User: The target is bacterial ribosomal RNA large subunit methyltransferase H.

Target sequence: MKLRVLWVGKTQEEWVRRGIDEYAGRVRRYAPLEIGEARDEKGAAAEAMRARECERLDKLVPRTSRLILLDERGDQLTSPEFAAYISRCRDTAVPELAFAIGGAYGFADEFRRRADRVIALSRMTFTHQMVRVVLLEQIYRAFTIIGNEPYHH

Starting minibinder: SSERARRAAEAVLEELKASGKGLTIPNFFPALLRFFLEHGGEMTEEEFDEFANFFFQFFEEEKRRQQ

Modelled complex:
């Protein structure tokens, strides 16, 4: 099963870049991983910016992918529950999981309806940069749980 | 403020050093995430980014000093 992680806007902070590299490298030990970046939108009404950003994200999501959105209003999963979800997708021969992190204005309604699932990493709002690292760490953690490896506590 | 962020970064680095786990990237990120989960609601996004940058800078400096 292939993995794809997508977000809106450039990685701006050195510590974020280092965290992305660290956890992406760890995830790649378990599955192929592609990271994609859609250009952020500026200078328009929030609805228009959301729509344009989601159009760019949608172009990066293959038709065969199961699309998962990260949104604080999504389903809150424990690390074991997230691992079980990933394991089930792999065991049912899902070709690709695609995770999308929205821009500052979130996701357009049409793009949300395209999603197969919407999850929340925490009830606390992470910064847009930090969510990138947190997601990759949680994916890695899920694979260690699936493999019954010492990491998750 | 920048001074609050700097002081917090120093404190978290000292806590990480006291843990005995070693100054490695795998130990840096759990410490950063714990601080965010405990205090992130008390800070603006800009203040947290300053904290994270100071913490990373001090972490890298201390790691280099120990080599």
């Amino acid at each position: 099963m292939k993995l794809r992680v997508l977000w809106v806007g450039k990685t701006q902070e050195e510590w974020v870049r280092r965290g992305i590299d660290e956890y992406a490298g760890r995830v790649r030990r378990y599955a192929p991983l592609e990271i994609g970046e859609a250009r952020d939108e500026k200078g328009a009404a929030a609805e228009a910016m959301r729509a344009r950003e989601c159009e760019r994200l949608d172009k990066l999501v293959p038709r065969t992918s199961r699309l998962i959105l990260l949104d604080e209003r999504g389903d809150q999963l424990t690390s074991p529950e997230f691992a079980a979800y990933i394991s089930r997708c792999r065991d049912t021969a899902v070709p690709e999981l695609a995770f999308a992190i929205g821009g500052a204005y979130g996701f357009a309604d049409e793009f949300r309806r395209r999603a197969d699932r919407v999850i929340a990493l925490s009830r606390m709002t992470f910064t847009h940069q930090m969510v990138r690292v947190v997601l990759l760490e949680q994916i890695y953690r899920a694979f260690t749980i699936i493999g019954n490896e010492p990491y998750h506590h | 403020s920048s001074e609050r962020a700097r002081r917090a970064a120093e404190a978290v680095l000292e806590e990480l050093k006291a843990s005995g786990k070693g100054l490695t990237i795998p130990n840096f990120f759990p410490a950063l995430l714990r601080f965010f989960l405990e205090h992130g609601g008390e800070m603006t996004e800009e203040e947290f980014d300053e904290f994270a940058n100071f913490f990373f800078q001090f972490f890298e400096e201390e790691k280099r000093r120990q080599q």

All structures here are predicted, and the binding outcomes are computed from them rather than measured.

With L33Y and F56A, is the binder predicted to become less sticky toward the target?

Model: Yes, less sticky, so the start remains the running best. Originally, binder Leu33 touches target Met130, and binder Phe56 lies against target Glu14, Trp15 and Arg18. The mutant cannot be placed reliably. Losing the ring at 56 may remove important packing, though the tyrosine could also contribute.

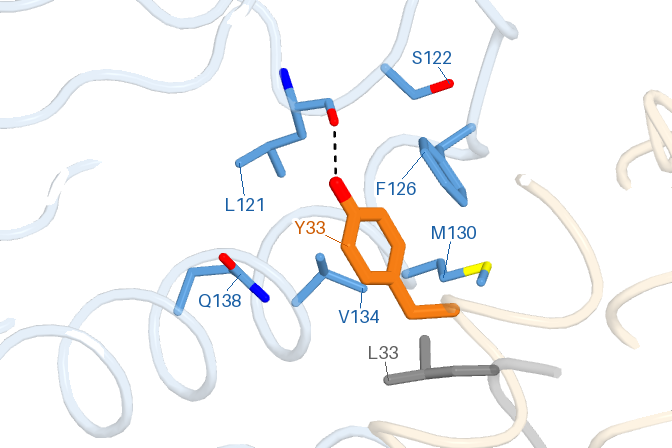
L33Y near target Phe126, Met130 and Val134, with the old side chain gray, the new one orange and target residues blue. Each close-up shows one of several predicted models, with close polar atoms joined by dashes; only those that persist from model to model count as bonds in the text.

User: Does I25D weaken or strengthen predicted binding?

Model: It weakens it. Binder Ile25 rests against target Glu22, while the mutant has no dependable binding position. Aspartate probably hurts by replacing a hydrophobic surface with a negative charge beside that glutamate.

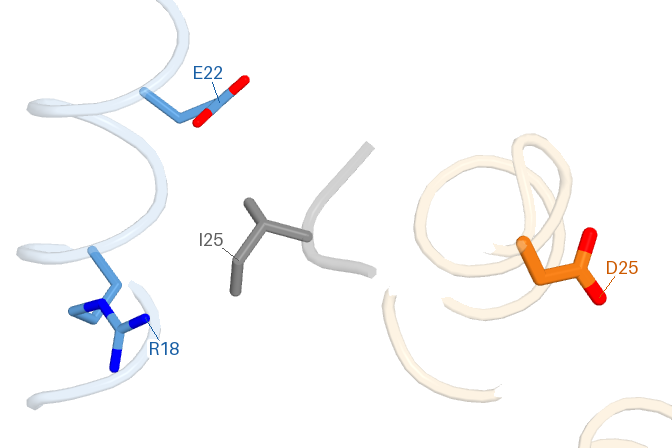
I25D laid onto the earlier pose, beside target Arg18 and Glu22.

User: Would I25V with F29K make the binder better?

Model: Probably not; it looks worse. Binder Ile25 meets target Glu22, and binder Phe29 nestles among target Trp15, Arg18, Gly19, Tyr23 and Val133. The mutant's contacts are uncertain. Burying lysine in that largely nonpolar pocket seems costly, but its effect is not separated from valine's.

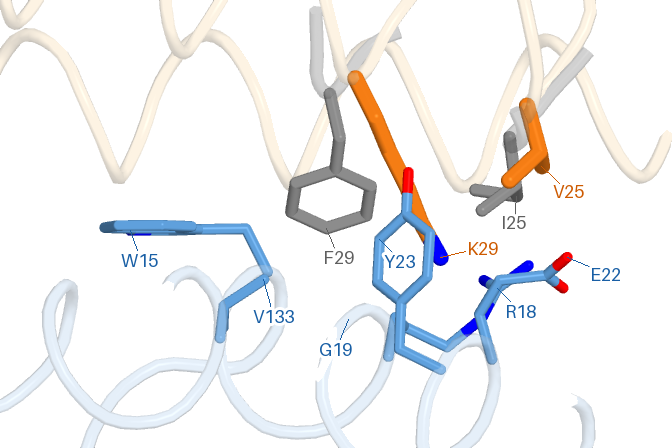
F29K and I25V laid onto the earlier pose, near target Trp15, Glu22, Tyr23 and Val133.

User: Is predicted binding lower or higher after D49Q and N53Q?

Model: Neither; it is essentially the same, and the pair is not kept. Binder Gln49 removes a negative charge near target Glu13 but finds no stable contact. Binder Gln53 hydrogen-bonds to that glutamate just as asparagine does. Binder Phe48 loses touch with target Trp15, perhaps offsetting any relief from repulsion.

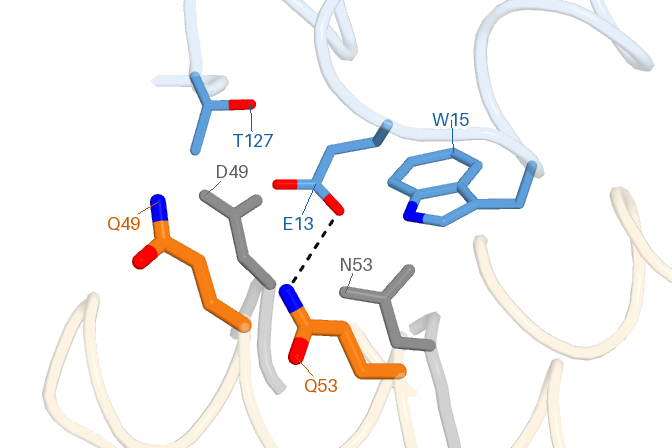
N53Q and D49Q with target Glu13, Trp15 and Thr127.

User: Evaluate L33R with D49W: better binder, worse binder, or equivalent?

Model: Equivalent in the prediction, so the start stays. Binder position 33 loses target Met130, while Trp49 trades an acid near target Glu13 for packing against target Glu13, Trp15, Thr127 and Gln129. Nearby contacts shift too: binder Asn53 hydrogen-bonds to target Trp15 instead of Glu13, and binder Phe56 leaves target Arg18. Gains and losses may cancel.

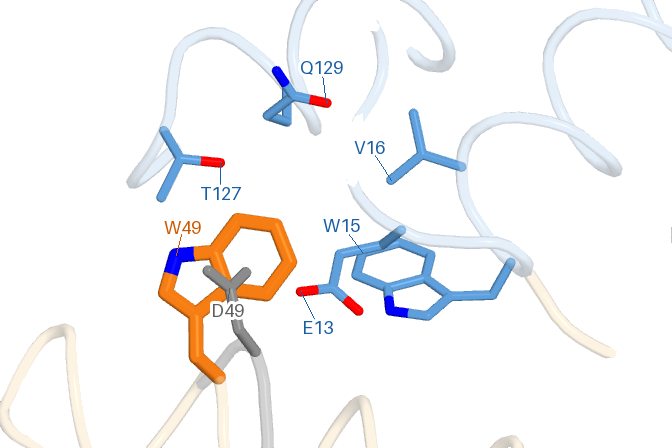
D49W with target Glu13, Trp15, Thr127 and Gln129.

User: With A52I and E60Q, is the binder expected to be less sticky?

Model: Yes, less sticky. Binder Ala52 sits against target Trp15, and binder Glu60 forms a salt bridge with target Arg18. The mutant has no trustworthy placement. Isoleucine may crowd the tryptophan, and neutral glutamine cannot preserve the charge pair.

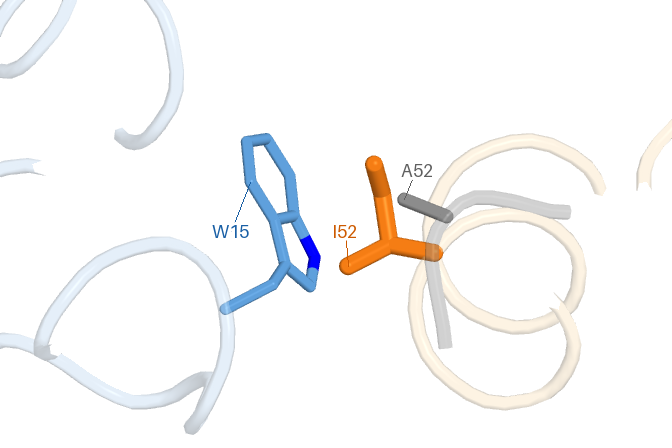
A52I laid onto the earlier pose, beside target Trp15.

User: Do L32F and N53S weaken or strengthen modelled binding?

Model: They weaken it. In the running best, binder Leu32 touches target Trp15 and binder Asn53 hydrogen-bonds to target Glu13. How the mutant sits is unclear. Phenylalanine might be too bulky beside the tryptophan, though this pair cannot establish that.

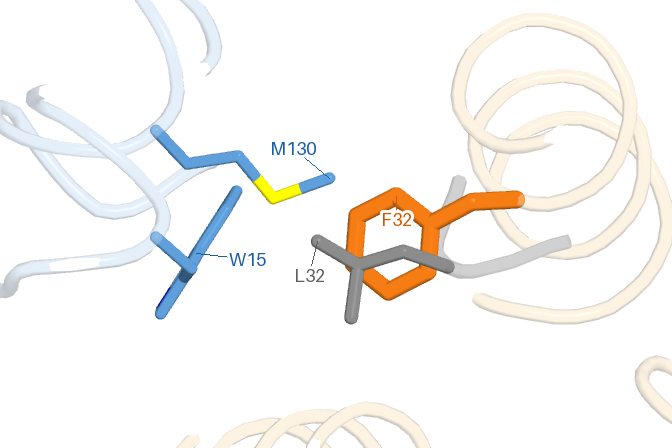
L32F with target Trp15 and Met130.

User: Would L33F with N53S make the binder better?

Model: Probably, yes; it looks far better and becomes the running best. Binder Phe33 keeps leucine's contact with target Met130 and also reaches Val134, plausibly filling that hydrophobic patch more fully. Binder Ser53 preserves the hydrogen bond to target Glu13, and binder Asp49 no longer sits close to that like charge. Both mutations carry forward and share the credit. Since serine is compatible here, L32F seems the likelier problem in the previous mutant.

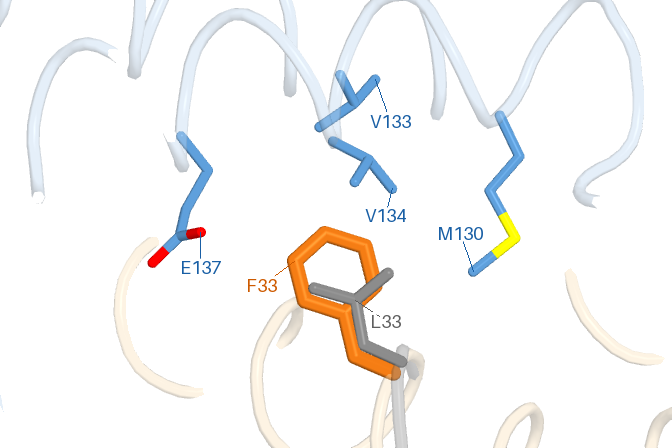
L33F with target Met130, Val133, Val134 and Glu137.

User: Is predicted binding lower or higher after F29M and F48Y?

Model: Far lower. Binder Phe29 contacts target Trp15, Gly19, Tyr23 and Val133, while binder Phe48 meets target Met130. No convincing arrangement emerges for the mutant. Flexible methionine may fill the pocket less well than a ring, and tyrosine's hydroxyl may suit its nonpolar surroundings poorly.

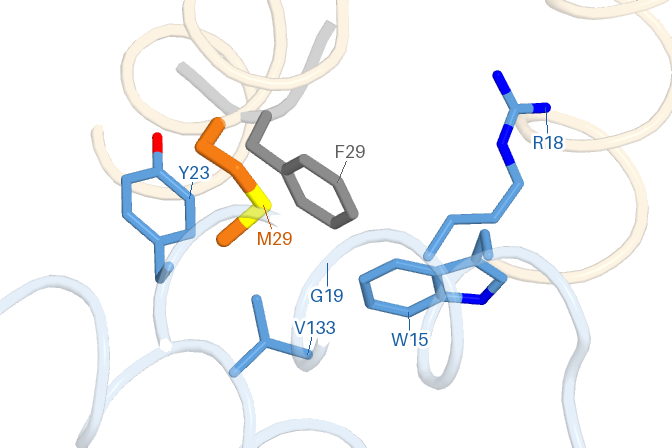
F29M among target Trp15, Gly19, Tyr23 and Val133.

User: Evaluate F29L alone: better, worse, or equivalent?

Model: A far worse binder, by prediction. Binder Leu29 still touches target Trp15, Tyr23 and Val133 but lacks phenylalanine's contact with Gly19, and binder Ile25 loses target Arg18. This single mutation suggests that hydrophobicity is not enough: the pocket appears to need the ring's reach and flat shape.

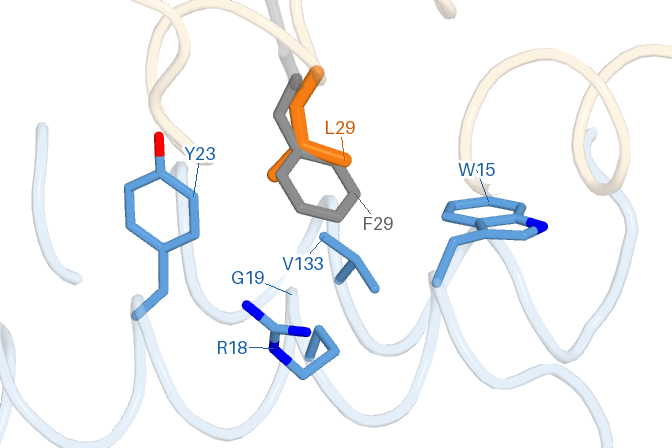
F29L among target Trp15, Gly19, Tyr23 and Val133.

User: With F29W and F48V, is the binder predicted to become less sticky?

Model: Yes, far less sticky. The original phenylalanines occupy the pocket by target Trp15 and touch target Met130, respectively; their replacements cannot be positioned with confidence. Tryptophan may overfill the pocket, valine may fall short of the methionine, or both.

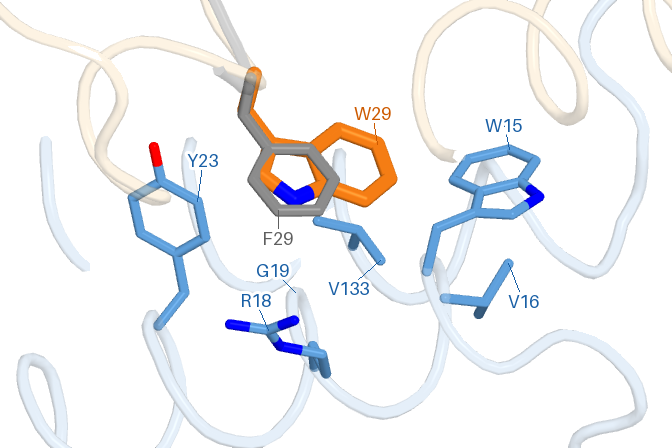
F29W among target Trp15, Gly19, Tyr23 and Val133.

User: Do E45F and F48W weaken or strengthen computed binding?

Model: They weaken it. Binder position 45 touches target Thr127 both before and after, and position 48 likewise keeps target Met130. The contacts do not explain the decline.

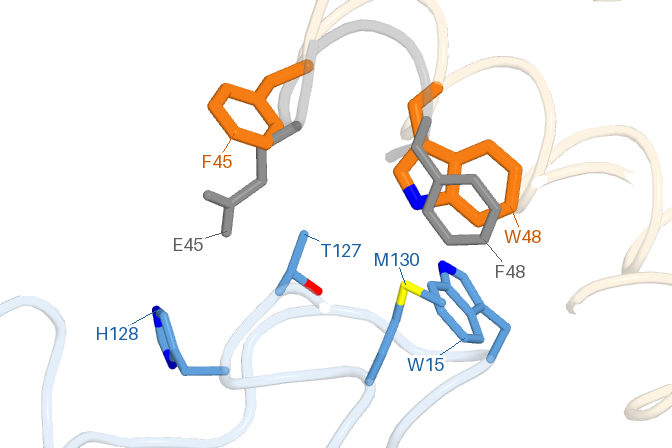
F48W and E45F with target Trp15, Thr127 and Met130.

User: Would L37R make the binder better?

Model: Probably, yes; it is predicted to bind better and joins L33F and N53S in the running best. Binder Leu37 only grazes target Met124, whereas Arg37 lies against it. Arginine's longer side chain probably reaches this loop residue while leaving its charged tip exposed to water.

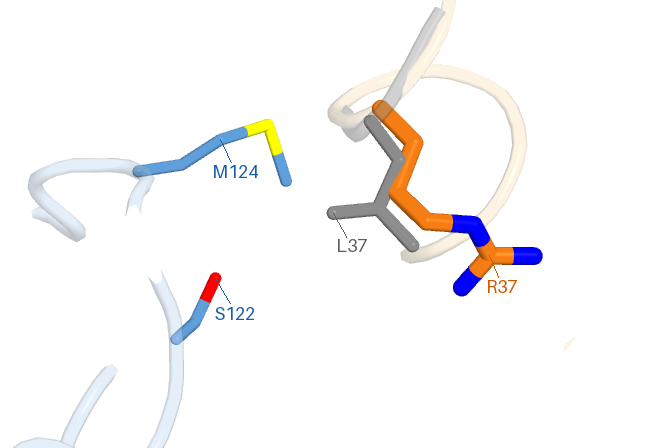
L37R with target Ser122 and Met124.

User: Is predicted binding lower or higher after F36Y?

Model: Essentially the same, so binder Phe36 stays. Both rings contact target Met124, Phe126 and Met130. Tyrosine exchanges packing against target Thr125 for a hydrogen bond to its backbone, which may only repay the cost of taking the hydroxyl out of water.

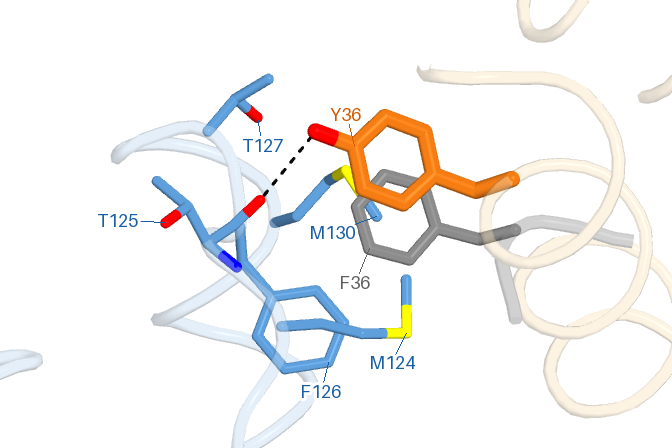
F36Y with target Met124, Thr125, Phe126 and Met130.

User: Evaluate A52L with F56I: better, worse, or equivalent?

Model: Far worse in the prediction. Binder Ala52 and Phe56 both lie against target Trp15, with the ring also meeting target Glu14 and Arg18. The mutant's placement is unresolved. Crowding at 52 and lost aromatic packing at 56 are both plausible causes.

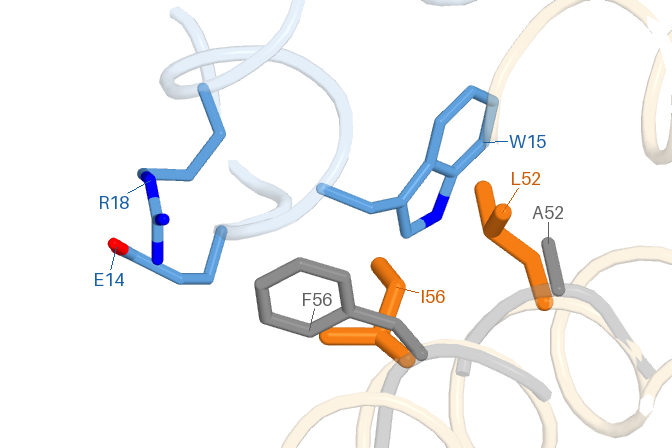
F56I and A52L laid onto the earlier pose, by target Glu14, Trp15 and Arg18.

User: With R37F and F56K, is the binder expected to be less sticky?

Model: Yes, much less. The mutations replace binder Arg37, against target Met124, and binder Phe56, against target Glu14, Trp15 and Arg18, leaving no reliable complex. Lysine may cover the tryptophan poorly and repel the target's arginine, although the change at 37 could matter too.

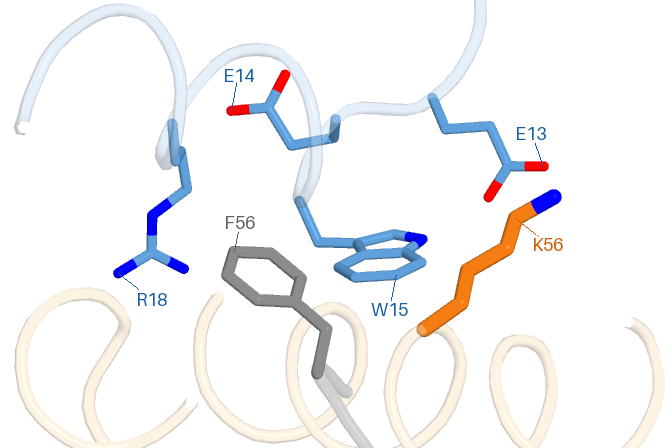
F56K with target Glu14, Trp15 and Arg18.

User: Do P26F and E45Y weaken or strengthen predicted binding?

Model: They weaken it. Binder Pro26 touches target Glu22 and Arg26, whereas Phe26 meets target Tyr23, Arg26, Tyr140 and Tyr151. Binder Tyr45 keeps target Thr127 and adds Thr125. However, binder Phe28 loses target Trp15, and binder Ser53 loses its hydrogen bond to target Glu13. The new rings may gain their contacts by disturbing the fit elsewhere.

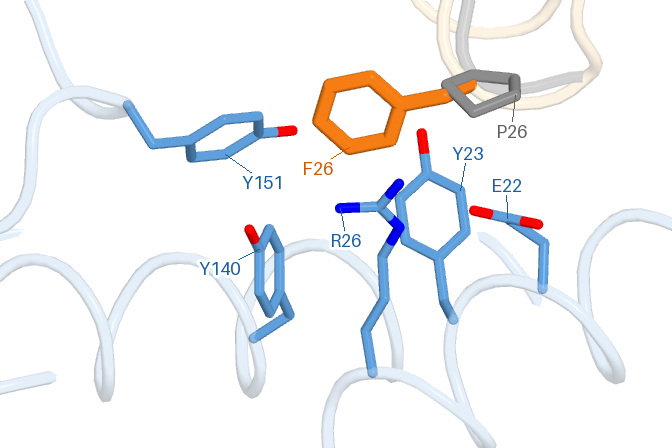
P26F with target Glu22, Tyr23, Arg26, Tyr140 and Tyr151.

User: Would F33M with F48W make the binder better?

Model: Probably not; it looks far worse. Binder Phe33 and Phe48 both touch target Met130, and the former also reaches target Val134. The mutant's contacts cannot be trusted. F48W retains a defined interface when paired with E45F, so losing the ring at 33 is a reasonable suspect, though unproven.

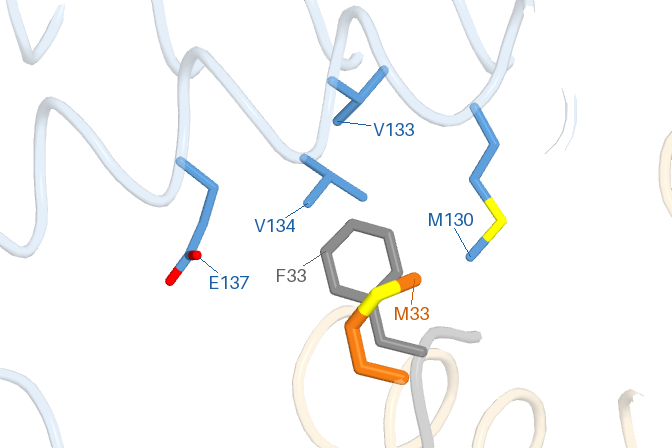
F33M laid onto the earlier pose, near target Met130, Val133 and Val134.

User: Is predicted binding lower or higher after F36H and Q66R?

Model: Higher, and both enter the running best. Binder His36 keeps target Met124, Phe126 and Met130 but drops Thr125, while position 66 has no lasting target contact before or after. Binder Phe29 gains target Arg18, binder Pro26 loses target Arg26, and binder Arg37 loses target Met124. These shifts do not clearly explain the gain, and neither mutation can be credited alone.

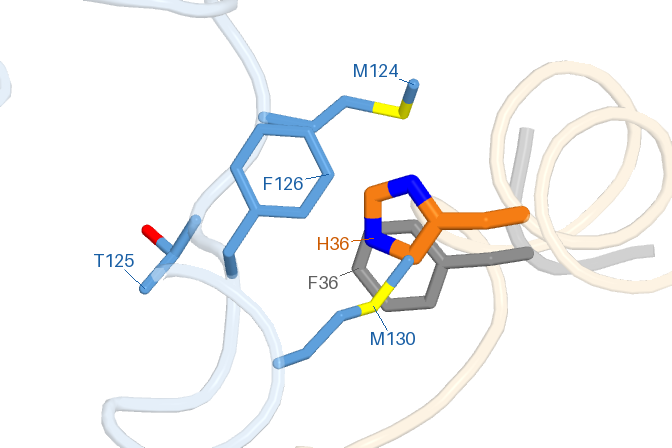
F36H with target Met124, Thr125, Phe126 and Met130.

User: Which design is best overall?

Model: The one carrying L33F, F36H, L37R, N53S and Q66R. It is predicted to bind far better than the start, with a confidently modelled interface.

Its sequence: SSERARRAAEAVLEELKASGKGLTIPNFFPALFRFHREHGGEMTEEEFDEFASFFFQFFEEEKRRRQ

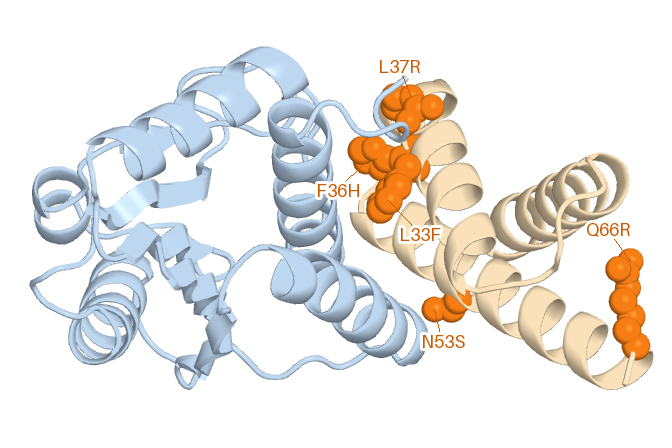
The final complex, with the target pale blue, the binder pale orange and side chains that differ from the start as orange spheres.

User: What does this target want from a binder?

Model: The predictions favor closely fitted hydrophobic packing around target Trp15 and Met130, supplied by the binder's second and third helices. The clearest preference is phenylalanine at binder 29, in the pocket lined by target Trp15, Gly19, Tyr23 and Val133. Binder Leu32, the small Ala52 and the aromatic Phe56 also surround that tryptophan, while binder Phe33 and Phe48 cover the methionine, though evidence for these five comes from paired mutations.

At binder 36, phenylalanine, tyrosine and histidine all fit against the target's loop, and arginine is favored over leucine at 37, although its contact does not persist in the final design. Around the edge, the best design keeps hydrophobic Ile25, a hydrogen-bond donor at 53 for target Glu13, and Glu60 paired with target Arg18.

The predictions argue against an acid at binder 25 or replacing Phe29 and, less directly, against enlarging 32 or 52 or removing the ring at 56. Extra contacts alone are a poor guide: large aromatics at 26, 45 and 49 bring no predicted gain in the combinations tried.